Student: The target is an HTH cro/C1-type domain-containing protein from Anaerotignum: MKKAKPDKRLPALVKSKMYERGIKGEEMATYLHMCPGTYYRRMNNPEEFTIANLKVFCNKLKIDKATLVEAML

The starting nanobody is: DVQLQASGGGSVQAGGSLRLSCVASQNILGQYNNGWYRQVPGSQRERVALIALGETAYAGSVEGRFTISRDNAKNSIYLQMNNLKPEDSAVYYCRASVGKTYWGQGTQVTVSS

Modelled complex:
């Protein structure tokens, strides 16, 4: 009963920007300092990404902070 | 582990206001993405408001009426709810996430027409 519906907007935004920049999932996981398994799990549960993770997304993928946070909703 | 304590719910008439509070057991909310969610029995919990990276975002149904805020000194996040409508009636949950997600116990909001 506590589980929120998974949001697909943040993963879609991140994947789109990764494709544009040629960054693969395992490479992104390295930037986030996590193993690929954890990265893929959080992409399926984006609310679990930390503030530090979100900063890396913004910095590596050149995503505006307001845009990223809106996509988390 | 972080424990979240939600409060401030109650009954109000349509058009009224309530302020929800959520207090964390540790002073680390600045490191978490934080939010308020709500749930009506029989439905999935829905996102209401988020605060992260110094930015806020709101569900369209509450934008302009609700305001999320954070006070790191008090280990608290708040939801100011103005111009309440009967459809806002739900159990409201606060959430904090830093890899692991923590939920408050919920606080009931009931808005009468």
């Amino acid at each position: 009963m506590k589980k929120a519906k998974p949001d697909k907007r943040l993963p879609a935004l991140v994947k789109s920007k990764m494709y544009e920049r040629g960054i693969k999932g395992e490479e992104m996981a390295t930037y986030l300092h996590m193993c690929p398994g954890t990265y893929y799990r959080r992409m399926n549960n984006p609310e679990e990404f930390t503030i530090a993770n979100l900063k890396v997304f913004c910095n590596k993928l050149k995503i505006d902070k307001a845009t990223l946070v809106e996509a988390m909703l | 582990d972080v424990q979240l304590q939600a409060s401030g719910g109650g009954s109000v008439q349509a058009g009224g206001s309530l302020r929800l509070s959520c207090v964390a057991s540790q002073n680390i909310l600045g490191q978490y993405n934080n939010g308020w969610y709500r749930q009506v029995p029989g439905s999935q919990r829905e996102r209401v408001a988020l605060i992260a990276l110094g930015e806020t975002a709101y569900a369209g149904s509450v934008e302009g009426r609700f305001t999320i805020s954070r006070d790191n000194a008090k280990n608290s996040i708040y939801l100011q709810m103005n111009n309440l409508k009967p459809e806002d009636s739900a159990v409201y949950y606060c959430r904090a996430s830093v890899g692991k997600t923590y939920w408050g116990q919920g606080t009931q909001v009931t808005v009468s027409s």

Tutor: Every structure and binding change here is computed by a model rather than measured.

Student: Would leucine in place of the binder's Gly30, histidine in place of Tyr32 and phenylalanine in place of Leu53 strengthen its grip?

Tutor: No, the predicted grip weakens. Phe53 keeps leucine's contacts with target Leu54, Lys55, Lys65 and Val69 and adds Ile51 and Leu68, while positions 30 and 32 still only graze the target. Binder Arg95 gains contact with target Glu47, but binder Arg47 loses a hydrogen bond. The ring may fit less well despite touching more, though no change is isolated.

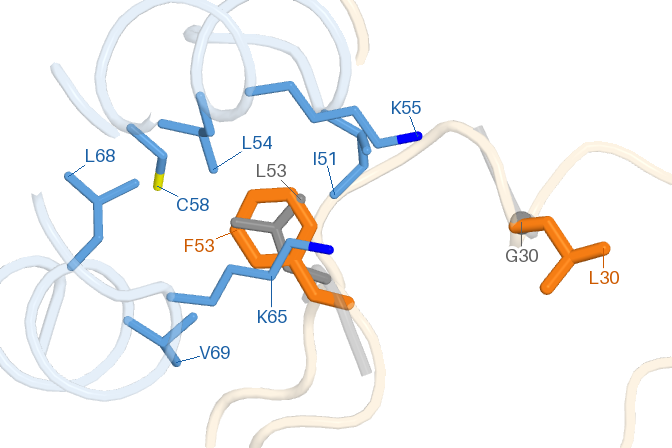
Phenylalanine replaces Leu53 and leucine replaces Gly30 (old side chains gray, new orange), with target Ile51, Leu54, Leu68 and Val69 in blue. Each close-up shows one of several predicted models, with close polar atoms joined by dashes; a bond that most other predictions lack is treated as absent in the text.

Student: How does serine in place of Gly30, isoleucine in place of Asn33 and serine in place of Thr101 compare with the start?

Tutor: It outperforms the start in predicted affinity and becomes the working design. Asn33 hydrogen-bonds to the backbone of target Phe49 and touches Met72; Ile33 instead lies against target Ile51 and Met72. Neither serine makes a lasting contact, so the hydrophobic gain in CDR1 is the likeliest cause, even though CDR3 loses contacts with target Glu48 and Thr50.

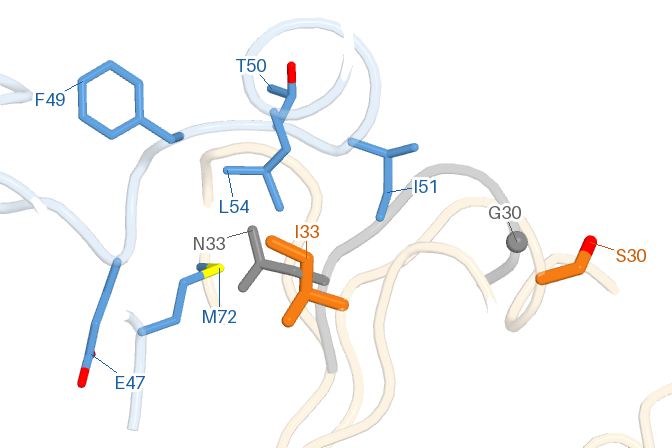
Isoleucine replaces Asn33 and serine replaces Gly30, with target Phe49, Ile51 and Met72.

Student: Does valine in place of Ile33 do anything to binding at all?

Tutor: Yes, it weakens predicted binding, so isoleucine stays. Valine still reaches target Ile51 and Met72, and binder Gly99 regains a backbone hydrogen bond to target Glu48. Being a carbon smaller, valine probably fills the space less snugly.

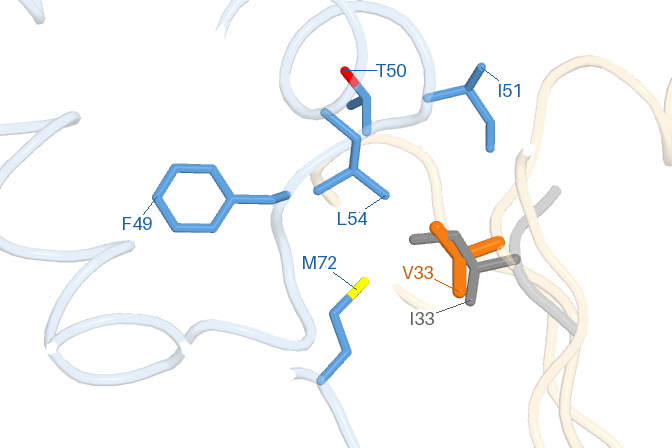
Valine replaces Ile33, with target Ile51 and Met72.

Student: Is affinity enhanced by glycine in place of each of Tyr32, Leu50 and Thr56, plus aspartate in place of Ser97?

Tutor: No, predicted affinity is greatly diminished. Leu50 in CDR2 rests on target Met72 and Leu73, which glycine cannot cover. Asp97 puts a negative charge against target Glu47, whose salt bridge to binder Arg47 disappears. Either could be costly.

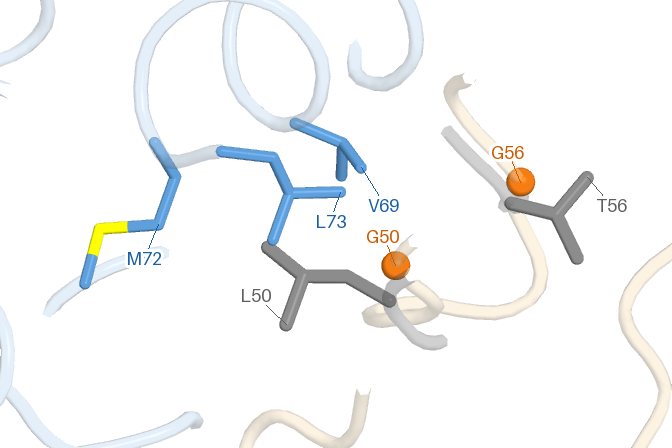
Glycines replace Leu50 and Thr56, with target Val69, Met72 and Leu73.

Student: Should asparagine in place of both Leu50 and Ala57, with tryptophan in place of Tyr58, count as a gain in binding?

Tutor: No, it is a large predicted loss. The binder cannot be placed reliably, so its new contacts are unknown. Leu50 and Ala57 normally cover a mostly nonpolar patch including target Val69, Met72 and Leu73, which probably suits polar amides poorly.

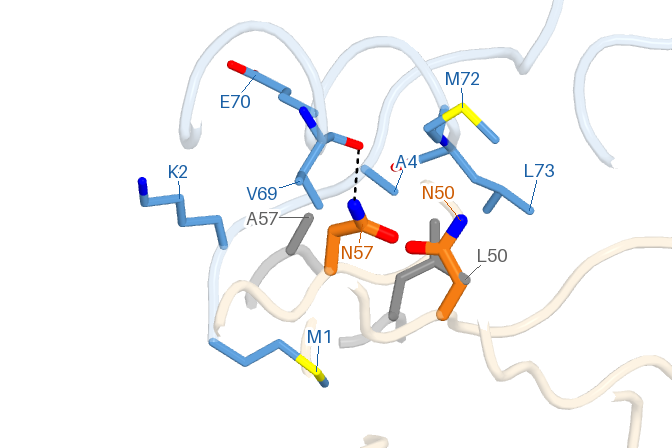
Asparagines replace Ala57 and Leu50, with target Val69, Glu70, Met72 and Leu73.

Student: How does aspartate in place of Leu29 affect recognition of the target?

Tutor: Predicted recognition improves, and this becomes the working design. Neither residue at this CDR1 position keeps in touch with the target, so contacts do not explain the gain.

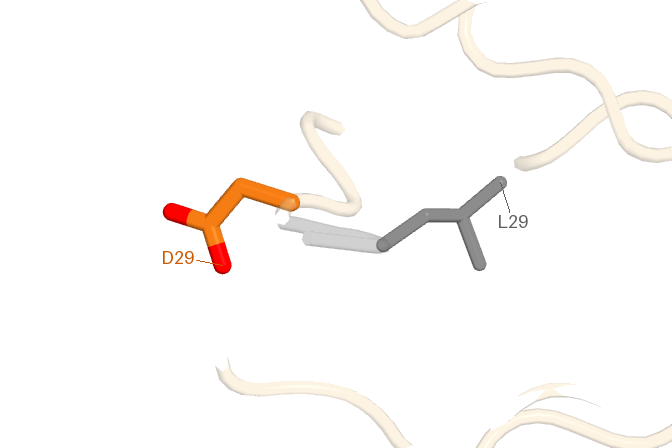
Aspartate replaces Leu29, with no target residue near enough to show.

Student: Would glycine in place of Ser30, asparagine in place of Tyr32, isoleucine in place of Leu53 and leucine in place of Ala59 tighten the grip?

Tutor: No, the modelled grip weakens. Ile53 meets the same target residues as leucine, and the others still only brush target Ile51 or Leu73. Altered branching or the missing tyrosine ring may matter, but the contacts do not settle it.

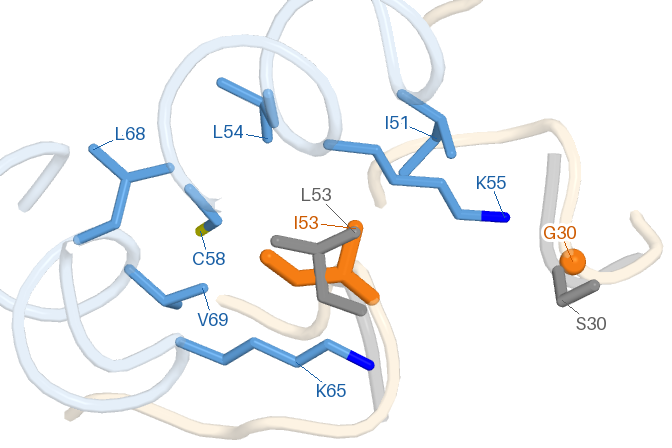
Isoleucine replaces Leu53 and glycine replaces Ser30, with target Ile51, Leu54 and Val69.

Student: How does isoleucine in place of Leu50, valine in place of Ala52, asparagine in place of Leu53 and serine in place of Ala57 compare with the working design?

Tutor: It falls far short in predicted affinity, with no dependable binding position. The original CDR2 residues cover target Ile51, Leu54, Val69, Met72 and Leu73. Making two polar and reshaping the others plausibly spoils that hydrophobic fit.

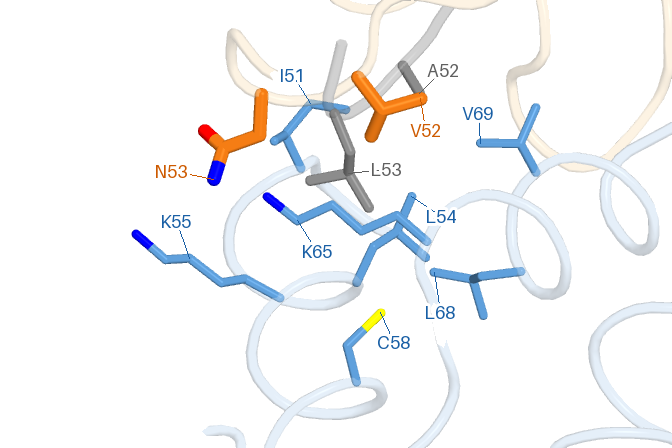
Asparagine replaces Leu53 and valine replaces Ala52, with target Ile51, Leu54 and Val69.

Student: Does alanine in place of Val98 do anything to binding?

Tutor: Not really, it is predicted to be neutral, and valine stays. Either residue at this CDR3 position merely skims target Thr50, so there seems little to lose.

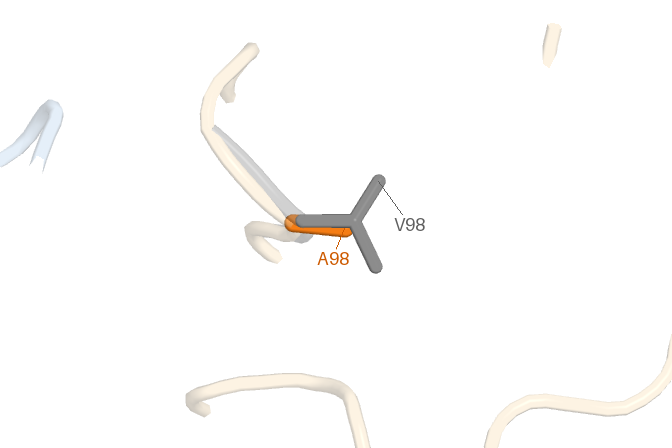
Alanine replaces Val98, with no target residue near enough to show.

Student: Do glycine in place of Ser30, aspartate in place of Glu55 and tryptophan in place of Tyr58 enhance affinity?

Tutor: No, computed affinity drops sharply, despite new contacts elsewhere. Glu55 lies along target Lys65, Ala66 and Val69. The shorter aspartate loses that lysine and may hold its charge nearer the nonpolar surface. Gly30 and Trp58 remain peripheral, but could share the blame.

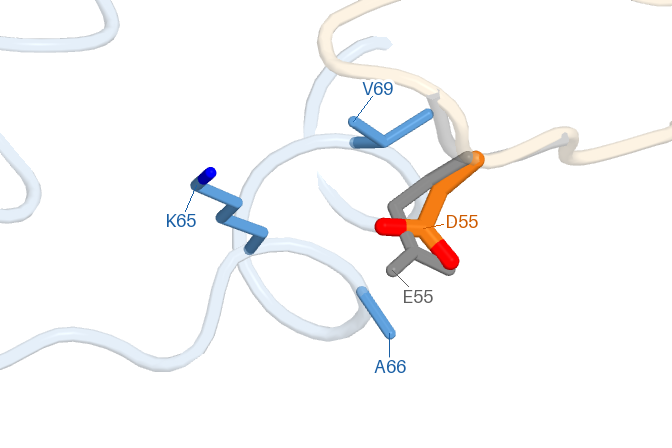
Aspartate replaces Glu55, with target Lys65, Ala66 and Val69.

Student: Should alanine in place of Ile33, phenylalanine in place of Leu50 and threonine in place of Ser97 be considered a gain?

Tutor: No, the design loses heavily in predicted binding. Ala33 gives up target Met72 and hardly reaches Ile51, while Phe50 keeps target Met72 but loses Leu73. Thr97's new contact with target Glu48 apparently cannot make up for this.

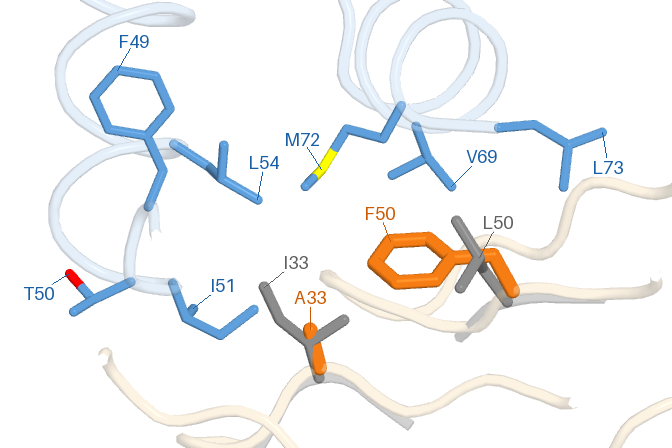
Phenylalanine replaces Leu50 and alanine replaces Ile33, with target Ile51, Met72 and Leu73.

Student: What happens to recognition with threonine in place of Gln31, leucine in place of Asn34, isoleucine in place of Glu55 and arginine in place of Lys100?

Tutor: Predicted recognition improves, and all four enter the working design. Ile55 meets target Lys65, Ala66 and Val69 as glutamate does, but may better match their hydrocarbon surfaces. Binder Arg45 also gains a backbone hydrogen bond with target Lys5. The other changes make little or no contact, though indirect effects are possible.

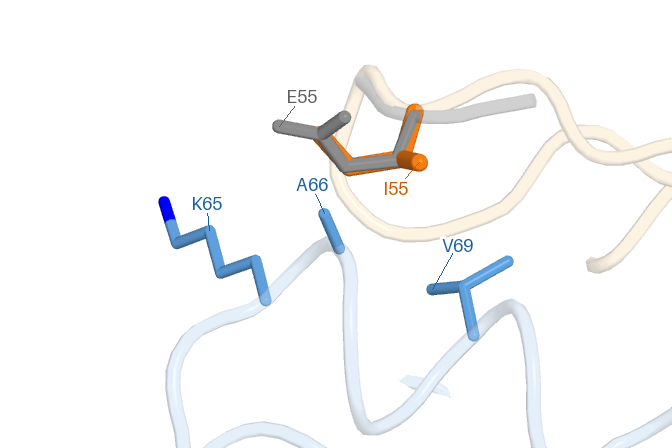
Isoleucine replaces Glu55, with target Lys65, Ala66 and Val69.

Student: Would asparagine in place of Ile33, glutamate in place of Ile55, alanine in place of Val98 and lysine in place of Arg100 strengthen the grip?

Tutor: No, it weakens the predicted grip. Asn33 keeps target Ile51 but loses Met72, and Glu55 returns a charge beside target Val69. These are likelier causes than Ala98, neutral on its own earlier, or Lys100, which stays clear of the target.

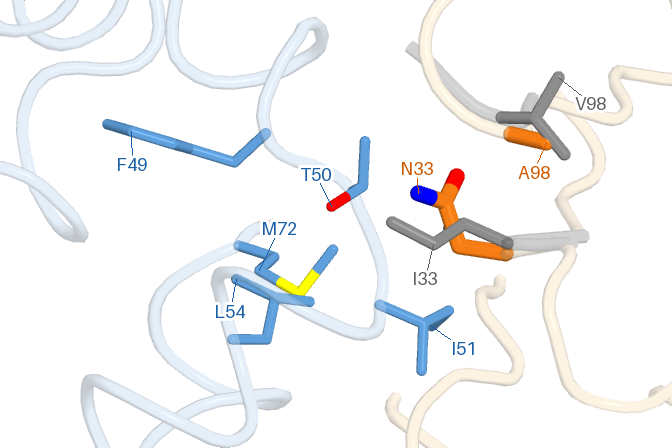
Asparagine replaces Ile33 and alanine replaces Val98, with target Thr50, Ile51 and Met72.

Student: How does isoleucine in place of Leu53, glutamate in place of Tyr58 and tyrosine in place of Ala59 compare with the working design?

Tutor: It falls short in computed affinity. Ile53 keeps leucine's partners, and Tyr59 adds a hydrogen bond to target Val69's backbone. However, position 58 loses its light touch on target Leu73, and framework Arg45 lets go of target Lys3, Ala4 and Lys5, suggesting that the binder shifts.

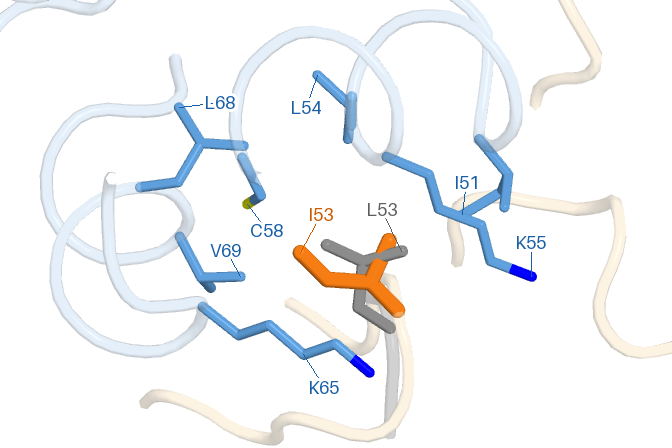
Isoleucine replaces Leu53, with target Ile51, Leu54, Lys55 and Val69.

Student: Does glutamate in place of Tyr32 affect binding at all?

Tutor: Yes, it greatly weakens predicted binding. Tyrosine only grazes target Ile51, whereas glutamate presses against it and hydrogen-bonds to its backbone. Elsewhere, binder Arg45 gains a salt bridge, but binder Ala57 loses target Val69. A charge beside a hydrophobic residue may cost more than the new bonds repay, or tyrosine may support CDR1's shape.

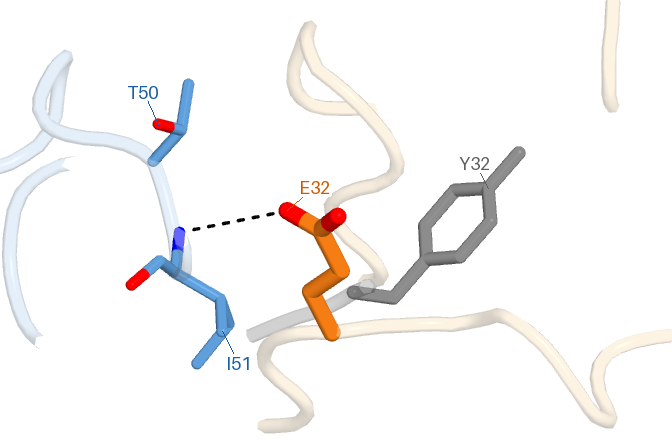
Glutamate replaces Tyr32, with target Thr50 and Ile51.

Student: Is affinity enhanced with arginine in place of Ser30, glycine in place of Tyr32 and aspartate in place of Gly99?

Tutor: No, expected affinity is much diminished. Arg30 and Asp99 lose the faint contacts their predecessors make. Target Glu47 and Glu48 may repel the aspartate, and Gly32 may loosen CDR1.

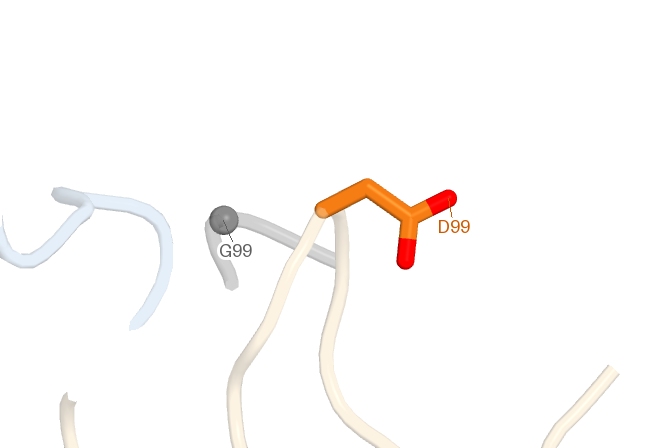
Aspartate replaces Gly99, with the old binder laid onto the new pose and no target residue near enough to show.

Student: Should aspartate in place of both Tyr32 and Leu50, leucine in place of Ala59 and tyrosine in place of Arg95 count as a gain?

Tutor: No, predicted binding falls steeply, and no trustworthy complex emerges. Asp50 would put a charge where leucine covers target Met72 and Leu73, and replacing Arg95 removes a positive, hydrogen-bonding partner of target Glu47. Both are plausible causes.

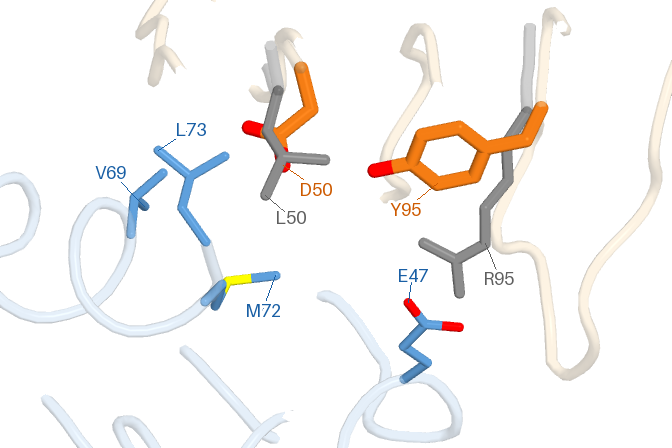
Aspartate replaces Leu50 and tyrosine replaces Arg95, overlaid on the earlier pose with target Glu47, Met72 and Leu73.

Student: Which design is best overall?

Tutor: The one carrying Asp29, Ser30, Thr31, Ile33, Leu34, Ile55, Arg100 and Ser101. It has a confidently modelled interface and is predicted to bind far better than the start: DVQLQASGGGSVQAGGSLRLSCVASQNIDSTYILGWYRQVPGSQRERVALIALGITAYAGSVEGRFTISRDNAKNSIYLQMNNLKPEDSAVYYCRASVGRSYWGQGTQVTVSS

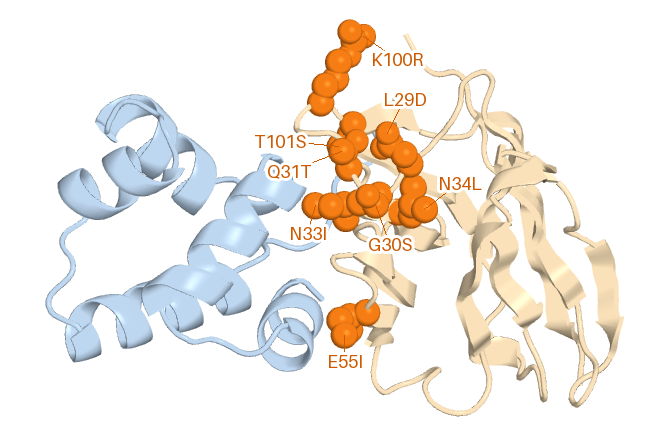
The final complex shows the target in pale blue and the binder in pale orange, with changed side chains as orange spheres.

Student: What does this target want from a binder?

Tutor: The predictions favor well-fitted aliphatic side chains over target Ile51, Leu54, Val69, Met72 and Leu73. On the binder, that means isoleucine at 33, where even valine does worse, leucines at 50 and 53, a small alanine at 57 and probably isoleucine at 55, though these CDR2 preferences come from combined changes. Around that core, binder Tyr37, Arg47 and Arg95 make polar contacts with target Glu47, while binder Arg45 and Arg47 hold the target's N-terminal backbone.

They also favor keeping binder Asp29 and Tyr32, despite little or no contact. They disfavor shrinking the core residues or making them polar or aromatic, and adding negative charge near target Ile51 or Glu47.